User: How can a binder grip a site where aromatic and methionine side chains lie among lysines, so that greasy surface and charge must be met together? The target is a MmcQ/YjbR family DNA-binding protein from Bacteroidota.

Target sequence: MNIEDFRTYCLSFKGAYEKMPFEKAASAYDRNLLVFCVAEKWFCFVNVETFDFCNIKCAPDRIVDLQERYEGVTPAYHMNKKHWISVHFDKDVPDRTIEDLVKQSYDLVAASLPKKERAALQTP

Starting minibinder, 86 residues: GEKEFYEEVAILIDKLEFAIQMLFDENDAESKEVLKKARKLKSQLKVLQAKKKVTEGNVEELGRIAKQVKEVLKEYRKALKRLKNQ

Structure prediction before any mutation:
């Protein structure tokens, strides 16, 4: 799975959009962060230059099992590790599993929205 | 210069936004206090960002806000460490 396919998948969710919020950061790493959002909340972000892993929200009760099962699921450094994990693209995590985890992150974030905003995402 | 002013405003907003995105659904008192301070400072920076001209007063205000952001980010890092240990 390449960056273009990954972007297309993340943007396929209802109300999803992308931004690069750190374009003026001092570090090149931060400047290359692409963030996928729904209603101003982040559900996934990735470095477009390295494309080595994405960062996603995960249900806290699933984190330990995922990290034990997959070498490619690691703690999300500099983030709230209670809710965020890193999922690596070129390790032992199948592309289908990466997509499922990103969808679960989107669902968690969307479920956290106020009732009106959640209802708007369910409209056909 | 004026370019440096807007660059610093944008950088500070970005740092506060990251902290907000990491804590917005935490319910402990420390996280809520950090969120309240971060949102207030972000709002103040948005006002400076919208200015058409940069005055000496705006530069002094930015300096004051930047110090407050530094303190809030220290509180943020402490909150993250505490949450990790729960």
């Amino acid at each position: 799975m390449n960056i273009e396919d990954f972007r297309t998948y993340c943007l396929s969710f209802k109300g999803a959009y992308e931004k690069m919020p750190f374009e003026k950061a001092a570090s090149a790493y931060d400047r290359n962060l692409l963030v996928f959002c729904v209603a101003e909340k982040w559900f996934c972000f990735v470095n477009v230059e390295t494309f080595d892993f994405c960062n996603i929200k995960c249900a806290p009760d699933r984190i330990v099992d995922l990290q034990e099962r997959y070498e490619g699921v690691t703690p999300a450094y500099h983030m709230n590790k209670k809710h965020w994990i890193s999922v690596h693209f070129d390790k032992d995590v199948p592309d289908r599993t990466i997509e499922d985890l990103v969808k679960q992150s989107y669902d968690l974030v969307a479920a956290s929205l106020p009732k009106k905003e959640r209802a708007a995402l369910q409209t056909p | 210069g004026e370019k440096e002013f807007y660059e610093e405003v944008a950088i500070l907003i970005d740092k506060l936004e990251f902290a907000i995105q990491m804590l917005f659904d935490e319910n402990d008192a420390e996280s809520k206090e950090v969120l309240k301070k971060a949102r207030k400072l972000k709002s103040q920076l948005k006002v400076l960002q919208a200015k058409k001209k940069v005055t000496e007063g705006n530069v002094e205000e930015l300096g004051r806000i930047a110090k407050q952001v530094k303190e809030v980010l220290k509180e943020y890092r402490k909150a993250l460490k505490r949450l990790k240990n729960q």

Reply: It has to cover nonpolar surface while leaving polar groups with either a partner or access to water. This binder approaches mainly with helix 1, the loop after it and part of helix 3. Every structure here is predicted, and every statement about binding is drawn from those models without measurement. Each mutant is compared with the template, meaning the best design so far.

User: Binder Q21, in helix 1, hydrogen bonds to the backbone of target E40 and W42 and rests against W42. Binder E26, in the loop, hydrogen bonds to target N80 and H83 and forms a salt bridge with K82. What do Q21I and E26Q do?

Reply: Predicted affinity is far lower, and the mutant has no reliable placement. Isoleucine's side chain cannot hydrogen bond, and glutamine lacks the charge for a salt bridge, so either replacement could be responsible.

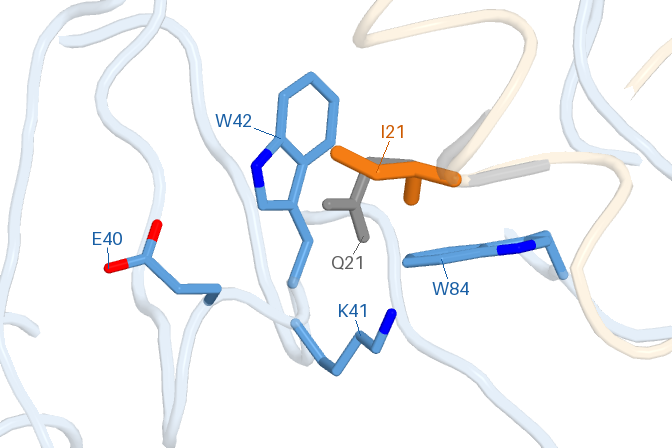
Q21I laid onto the template's pose, with the old side chain gray, the new one orange, and target E40, K41, W42 and W84 blue. In every panel, a dashed line is a polar contact in that particular model; the text goes by what most predictions agree on, which may be fewer bonds.

User: What about Q21Y and E26L at the same two polar contacts?

Reply: Again predicted affinity falls steeply, with no dependable pose. Tyrosine probably cannot put its hydroxyl where the amide sits, and leucine offers nothing polar to the target loop.

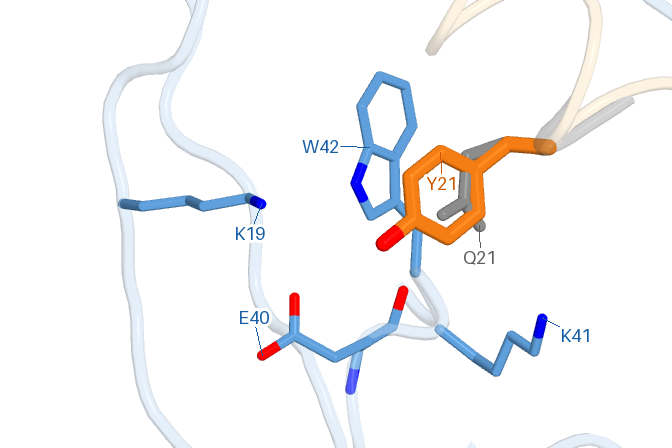
Q21Y laid onto the template's pose near target K19, E40, K41 and W42.

User: Binder F24 in helix 1 leans on target K41, and binder L80 in helix 3 on target M79 and N80. How do F24L and L80M fare?

Reply: Predicted affinity is about the same, so the template stays. Binder L24 still meets target K41, while binder M80 keeps only target N80. Both positions seem to tolerate another nonpolar side chain.

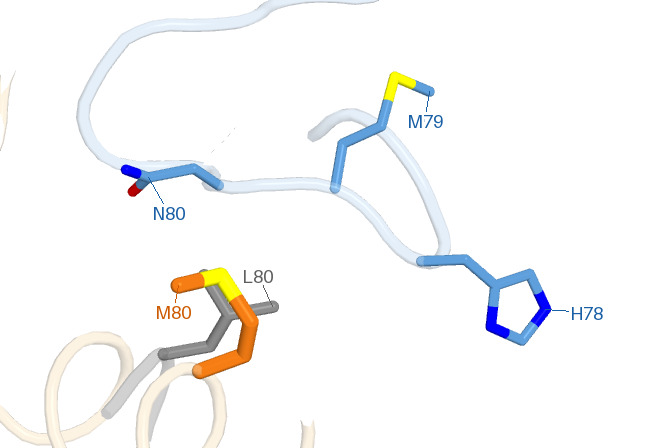
L80M beside target H78, M79 and N80.

User: In helix 1, binder D14 lies against target F22, and binder E17 grazes target E40 and W42. What follows from D14L with E17F?

Reply: A large drop in predicted affinity. The pose is uncertain, so contacts cannot explain it, though a bulky ring at binder position 17 might crowd the interface.

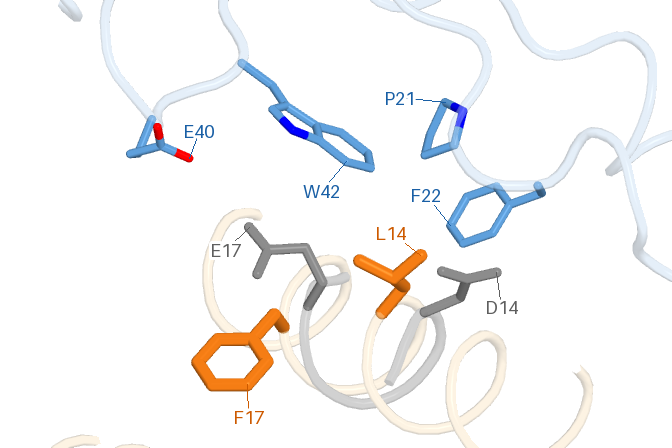
D14L and E17F near target P21, F22, E40 and W42.

User: Suppose Q21L replaces the amide that bonds to the target backbone, while Q86E alters the binder's last residue, which just brushes target K82.

Reply: This mutant has much lower predicted affinity and no trustworthy pose. Leucine is close to glutamine in size, which points toward the missing hydrogen bonds, although Q86E may contribute.

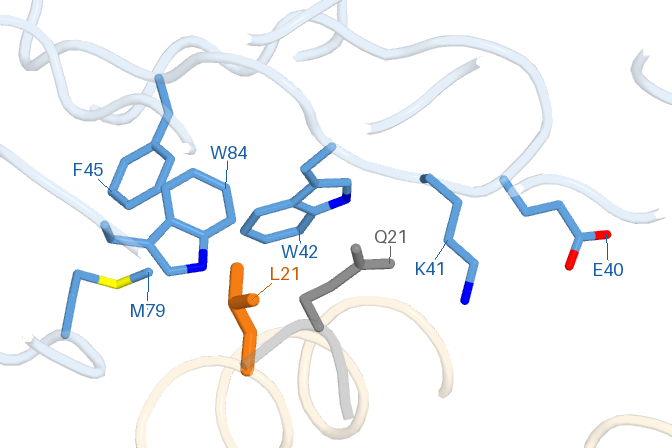
Q21L among target E40, K41, W42, F45, M79 and W84.

User: And Q21W with Q86D, at those same contacts?

Reply: Predicted affinity is far lower here too, and the binder cannot be placed with confidence. An indole can donate a hydrogen bond, but probably cannot mimic a slim amide that both donates and accepts.

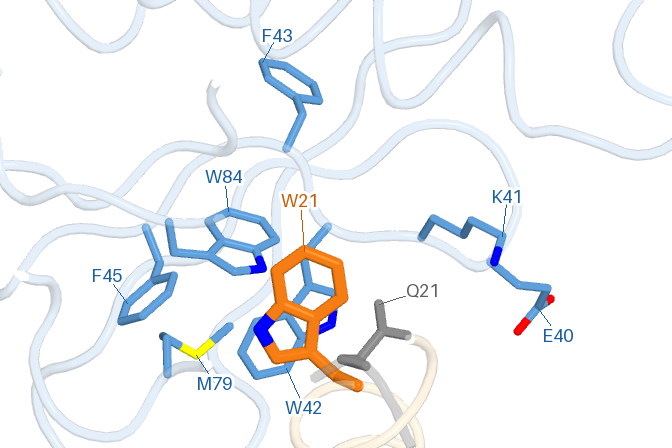
Q21W near target E40, K41, W42, F43 and W84.

User: Take D14L, beside target F22, with E26N, at the contact with target N80, K82 and H83. Add K78R, a helix 3 replacement where the binder has no lasting target contact.

Reply: Together they leave predicted affinity much lower, without a reliable pose. Asparagine is neutral and shorter than glutamate, so it may fail to hold the target loop, but its effect is not isolated.

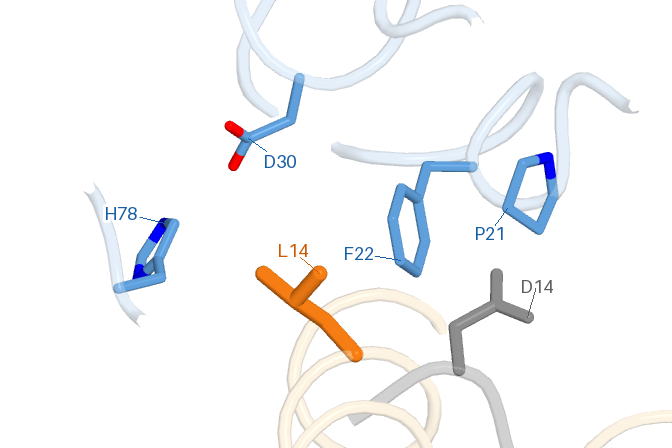
D14L with target P21, F22, D30 and H78.

User: What if Q21E and E26Y replace the binder's links to the target backbone and to the loop around target K82?

Reply: Predicted affinity is lower, and the pose is unresolved. Glutamate keeps glutamine's shape but loses its hydrogen bond donor and brings negative charge toward target E40. Tyrosine cannot form the salt bridge. Either could matter.

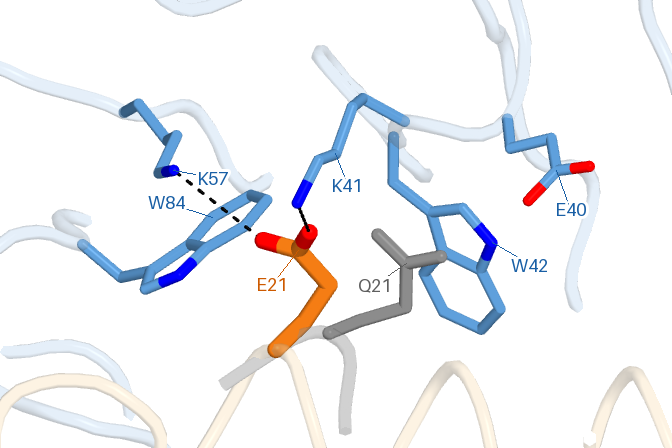
Q21E near target E40, K41, W42, K57 and W84.

User: Binder F18, in helix 1, nestles against target F22 and W42. How does F18V do alongside E26F, at the salt bridge to target K82?

Reply: The pair lowers predicted affinity, and no clear pose emerges. Valine probably falls short of the aromatic patch, while phenylalanine cannot reproduce glutamate's polar bonds.

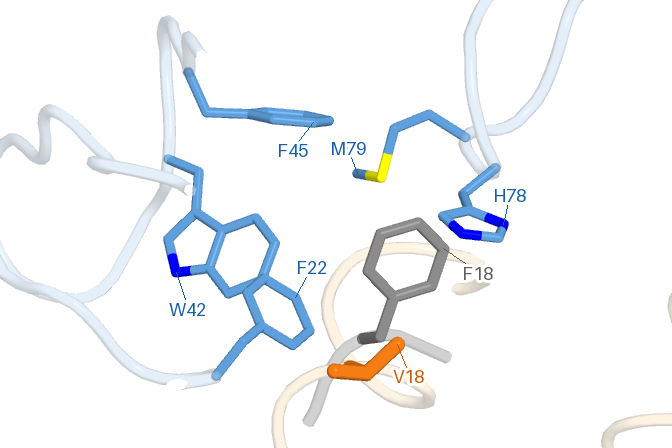
F18V facing target F22, W42, F45, H78 and M79.

User: Now pair F18V with M22H. Binder M22, also in helix 1, touches target M79 and W84, and its backbone hydrogen bonds to target N80.

Reply: Predicted affinity is far lower, with placement again uncertain. Shrinking one side chain and making its neighbor a turn away more polar plausibly erodes the hydrophobic center of the interface.

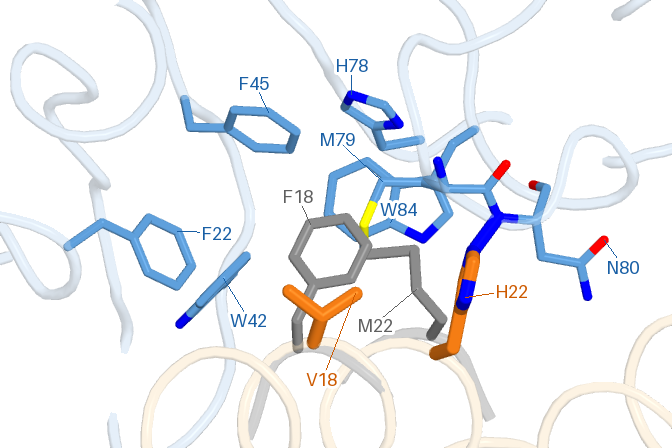
M22H and F18V near target F22, W42, M79, N80 and W84.

User: How about D14L, next to target F22, with Q21W, at the backbone of target E40 and W42?

Reply: The result is much lower predicted affinity and no dependable pose. Both mutants carrying Q21W behave this way, which casts suspicion on the tryptophan.

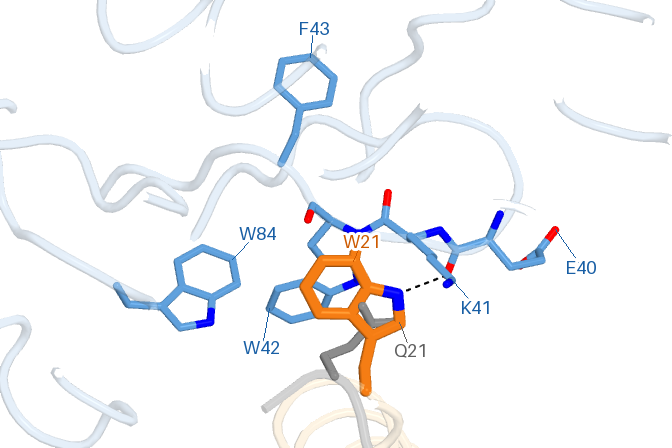
Q21W beside target E40, K41, W42, F43 and W84.

User: Consider D14L with I11V and V59M. Binder I11 in helix 1 skims target K24, and binder V59 in helix 3 has no regular target partner.

Reply: Predicted affinity is essentially unchanged, and the template stays. Binder L14 rests on target F22, while binder V11 and M59 make no persistent contact. Leucine thus appears acceptable at 14, suggesting that its companions drive the earlier losses.

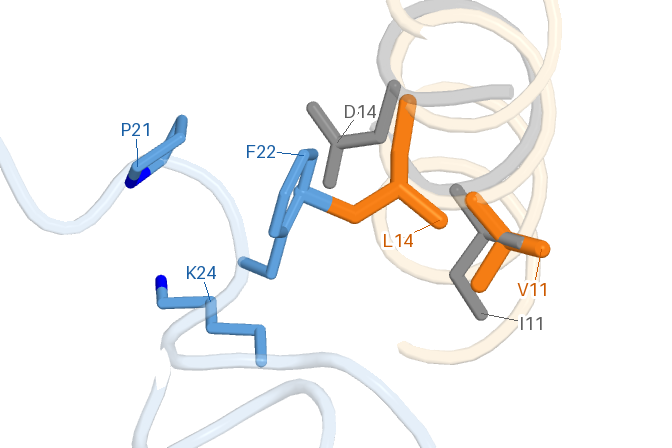
D14L and I11V near target P21, F22 and K24.

User: Binder D25, in the loop, forms a salt bridge with target K57. What happens with D25Q, plus M22W at target M79 and W84, and E26Q at target N80, K82 and H83?

Reply: Predicted affinity holds about level, so none is kept, but the pose changes. Binder W22 contacts target F22, L33, W42, F45, Y77, H78 and M79, hydrogen bonding to H78. Binder Q25 now bonds to the backbone of target E40 and W42, and binder Q26 to that of target N80. The new contacts may offset the lost ones, with a different glutamine satisfying the same stretch of backbone.

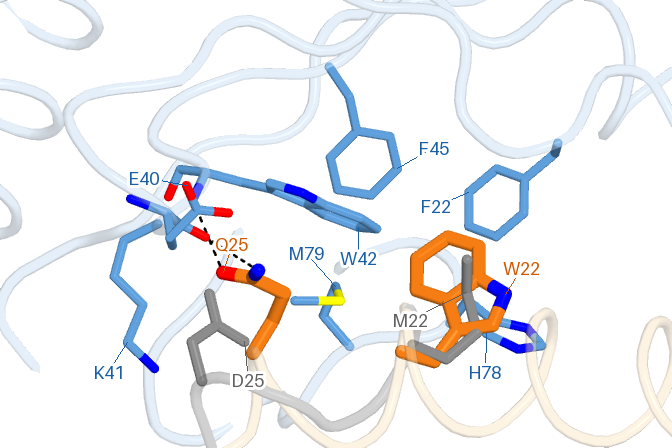
M22W and D25Q, with the old binder laid onto the new pose, near target F22, E40, W42, H78 and M79.

User: Binder E7 in helix 1 only brushes target K24, and binder K84 in helix 3 hardly reaches target K81. What do E7D and K84N give?

Reply: Far higher predicted affinity, and this mutant becomes the template. Binder D7 lies against target K24 and forms a salt bridge with it. Binder N84 hydrogen bonds to the backbone of target M79 and K81 and rests on K81. Binder F24 also gains target E40, although binder K3 comes near the like charge of target K24. Securing both ends of the interface probably helps, as may removing a lysine beside target K81, but the credit cannot be divided.

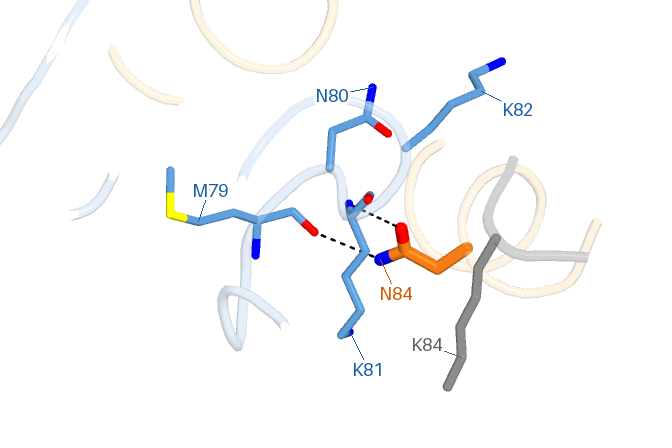
K84N beside target M79, N80, K81 and K82.

User: On this template, binder G1 has no stable contact, Q21 still bonds to the backbone of target E40 and W42, and binder F24 covers target E40 and K41. What about G1S, Q21N and F24R?

Reply: Predicted affinity drops sharply. Binder N21 keeps the bond to target W42 but loses E40, and binder R24 sits near the positive target K41 and K57. Binder D14 trades target F22 for a salt bridge with K19, and binder E17 nears target E40. Shorter reach and charge repulsion are the likely costs.

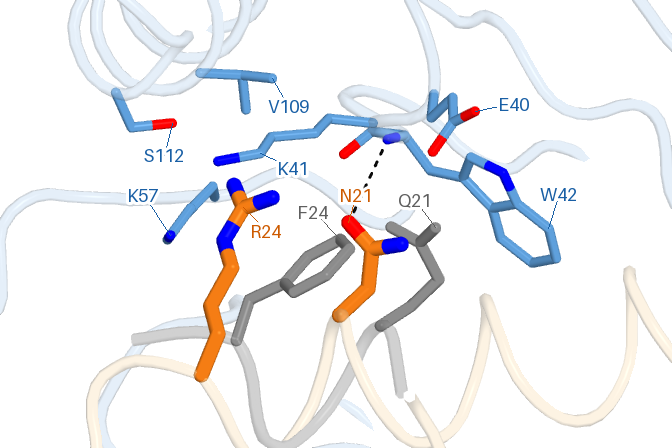
Q21N and F24R near target E40, K41, W42 and K57.

User: Binder I11 now rests on target K24, and binder D14 on target F22. How do I11V and D14I compare?

Reply: Predicted affinity is higher, and both are carried forward. Binder V11 keeps target K24, and binder I14 spreads across target P21, F22 and W42, though binder D25 loses touch with target H83. A nonpolar side chain probably suits these rings better than a carboxylate. The similar mutant with leucine shows no gain, so shape or the surrounding replacements may also matter.

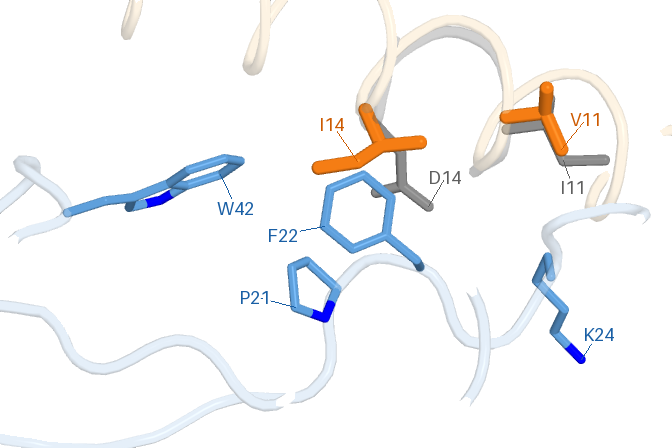
D14I and I11V with target P21, F22, K24 and W42.

User: What of I14A, at that patch of rings, with F24I, at target E40 and K41, and Y76F, where binder helix 3 grazes target H78?

Reply: Predicted affinity rises, and all three join the template. Binder A14 keeps target P21 and F22, binder I24 keeps target K41, and binder F76 has no lasting contact. Binder V11, F18 and D25 gain target A25, M79 and H83 respectively, while binder D7 loses its salt bridge and F18 leaves target F22. Smaller side chains may let the helix settle differently, but the contacts single out no cause.

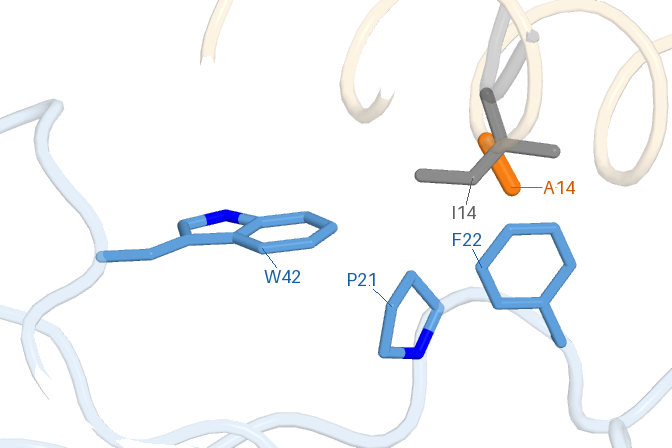
I14A facing target P21, F22 and W42.

User: Binder A14 touches target P21 and F22, and its neighbor K15 only skims that phenylalanine. What do A14V and K15L do?

Reply: They make predicted affinity far lower, so neither is kept. Binder V14 holds the same partners, and L15 has no steady one. Binder D7 regains its salt bridge, while V11 loses target A25. These small shifts do not explain the loss. Since larger side chains are tolerated at 14 in other mutants, bulk alone is a doubtful explanation, and K15L may matter.

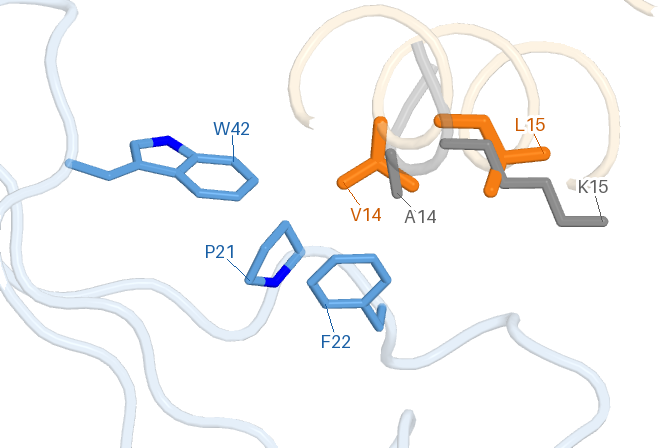
A14V and K15L near target P21, F22 and W42.

User: Which design is best overall?

Reply: The one carrying E7D, I11V, D14A, F24I, Y76F and K84N relative to the start. Its predicted affinity is far higher than the starting design's, and its interface is modelled with confidence.

Its sequence: GEKEFYDEVAVLIAKLEFAIQMLIDENDAESKEVLKKARKLKSQLKVLQAKKKVTEGNVEELGRIAKQVKEVLKEFRKALKRLNNQ

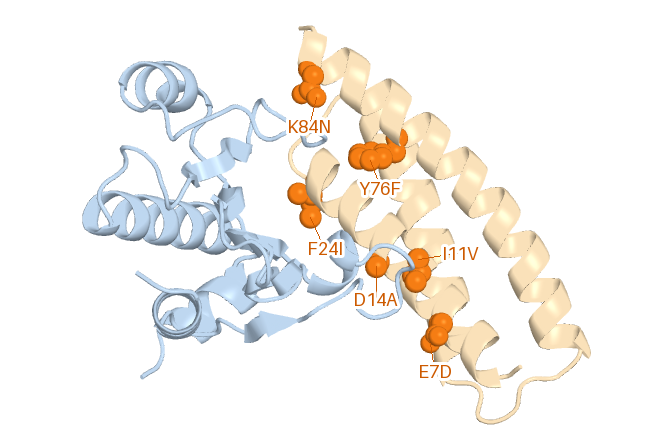
The whole final complex, with the target pale blue, the binder pale orange and side chains that differ from the start as orange spheres.

User: What does this target want from a binder?

Reply: The predictions favor a nonpolar center held in place by polar bonds. Binder F18 and M22 cover target W42, M79 and W84, while a glutamine at binder 21 reaches the backbone of target E40 and W42. Acidic binder residues at 25 and 26 pair with target K57 and K82. At the ends, the favored combination is binder D7 beside target K24 and binder N84 on the backbone of target M79 and K81. Modest nonpolar side chains suit binder 11, 14 and 24, with valine, alanine and isoleucine in the best design.

The predictions disfavor mutants that replace binder Q21, shrink F18, put a ring at 17, combine V14 with L15, or bring positive charge to 24. Losing binder E26 is tolerated only in the mutant that adopts another pose. Because every mutant combines replacements, these preferences for single positions remain inferences.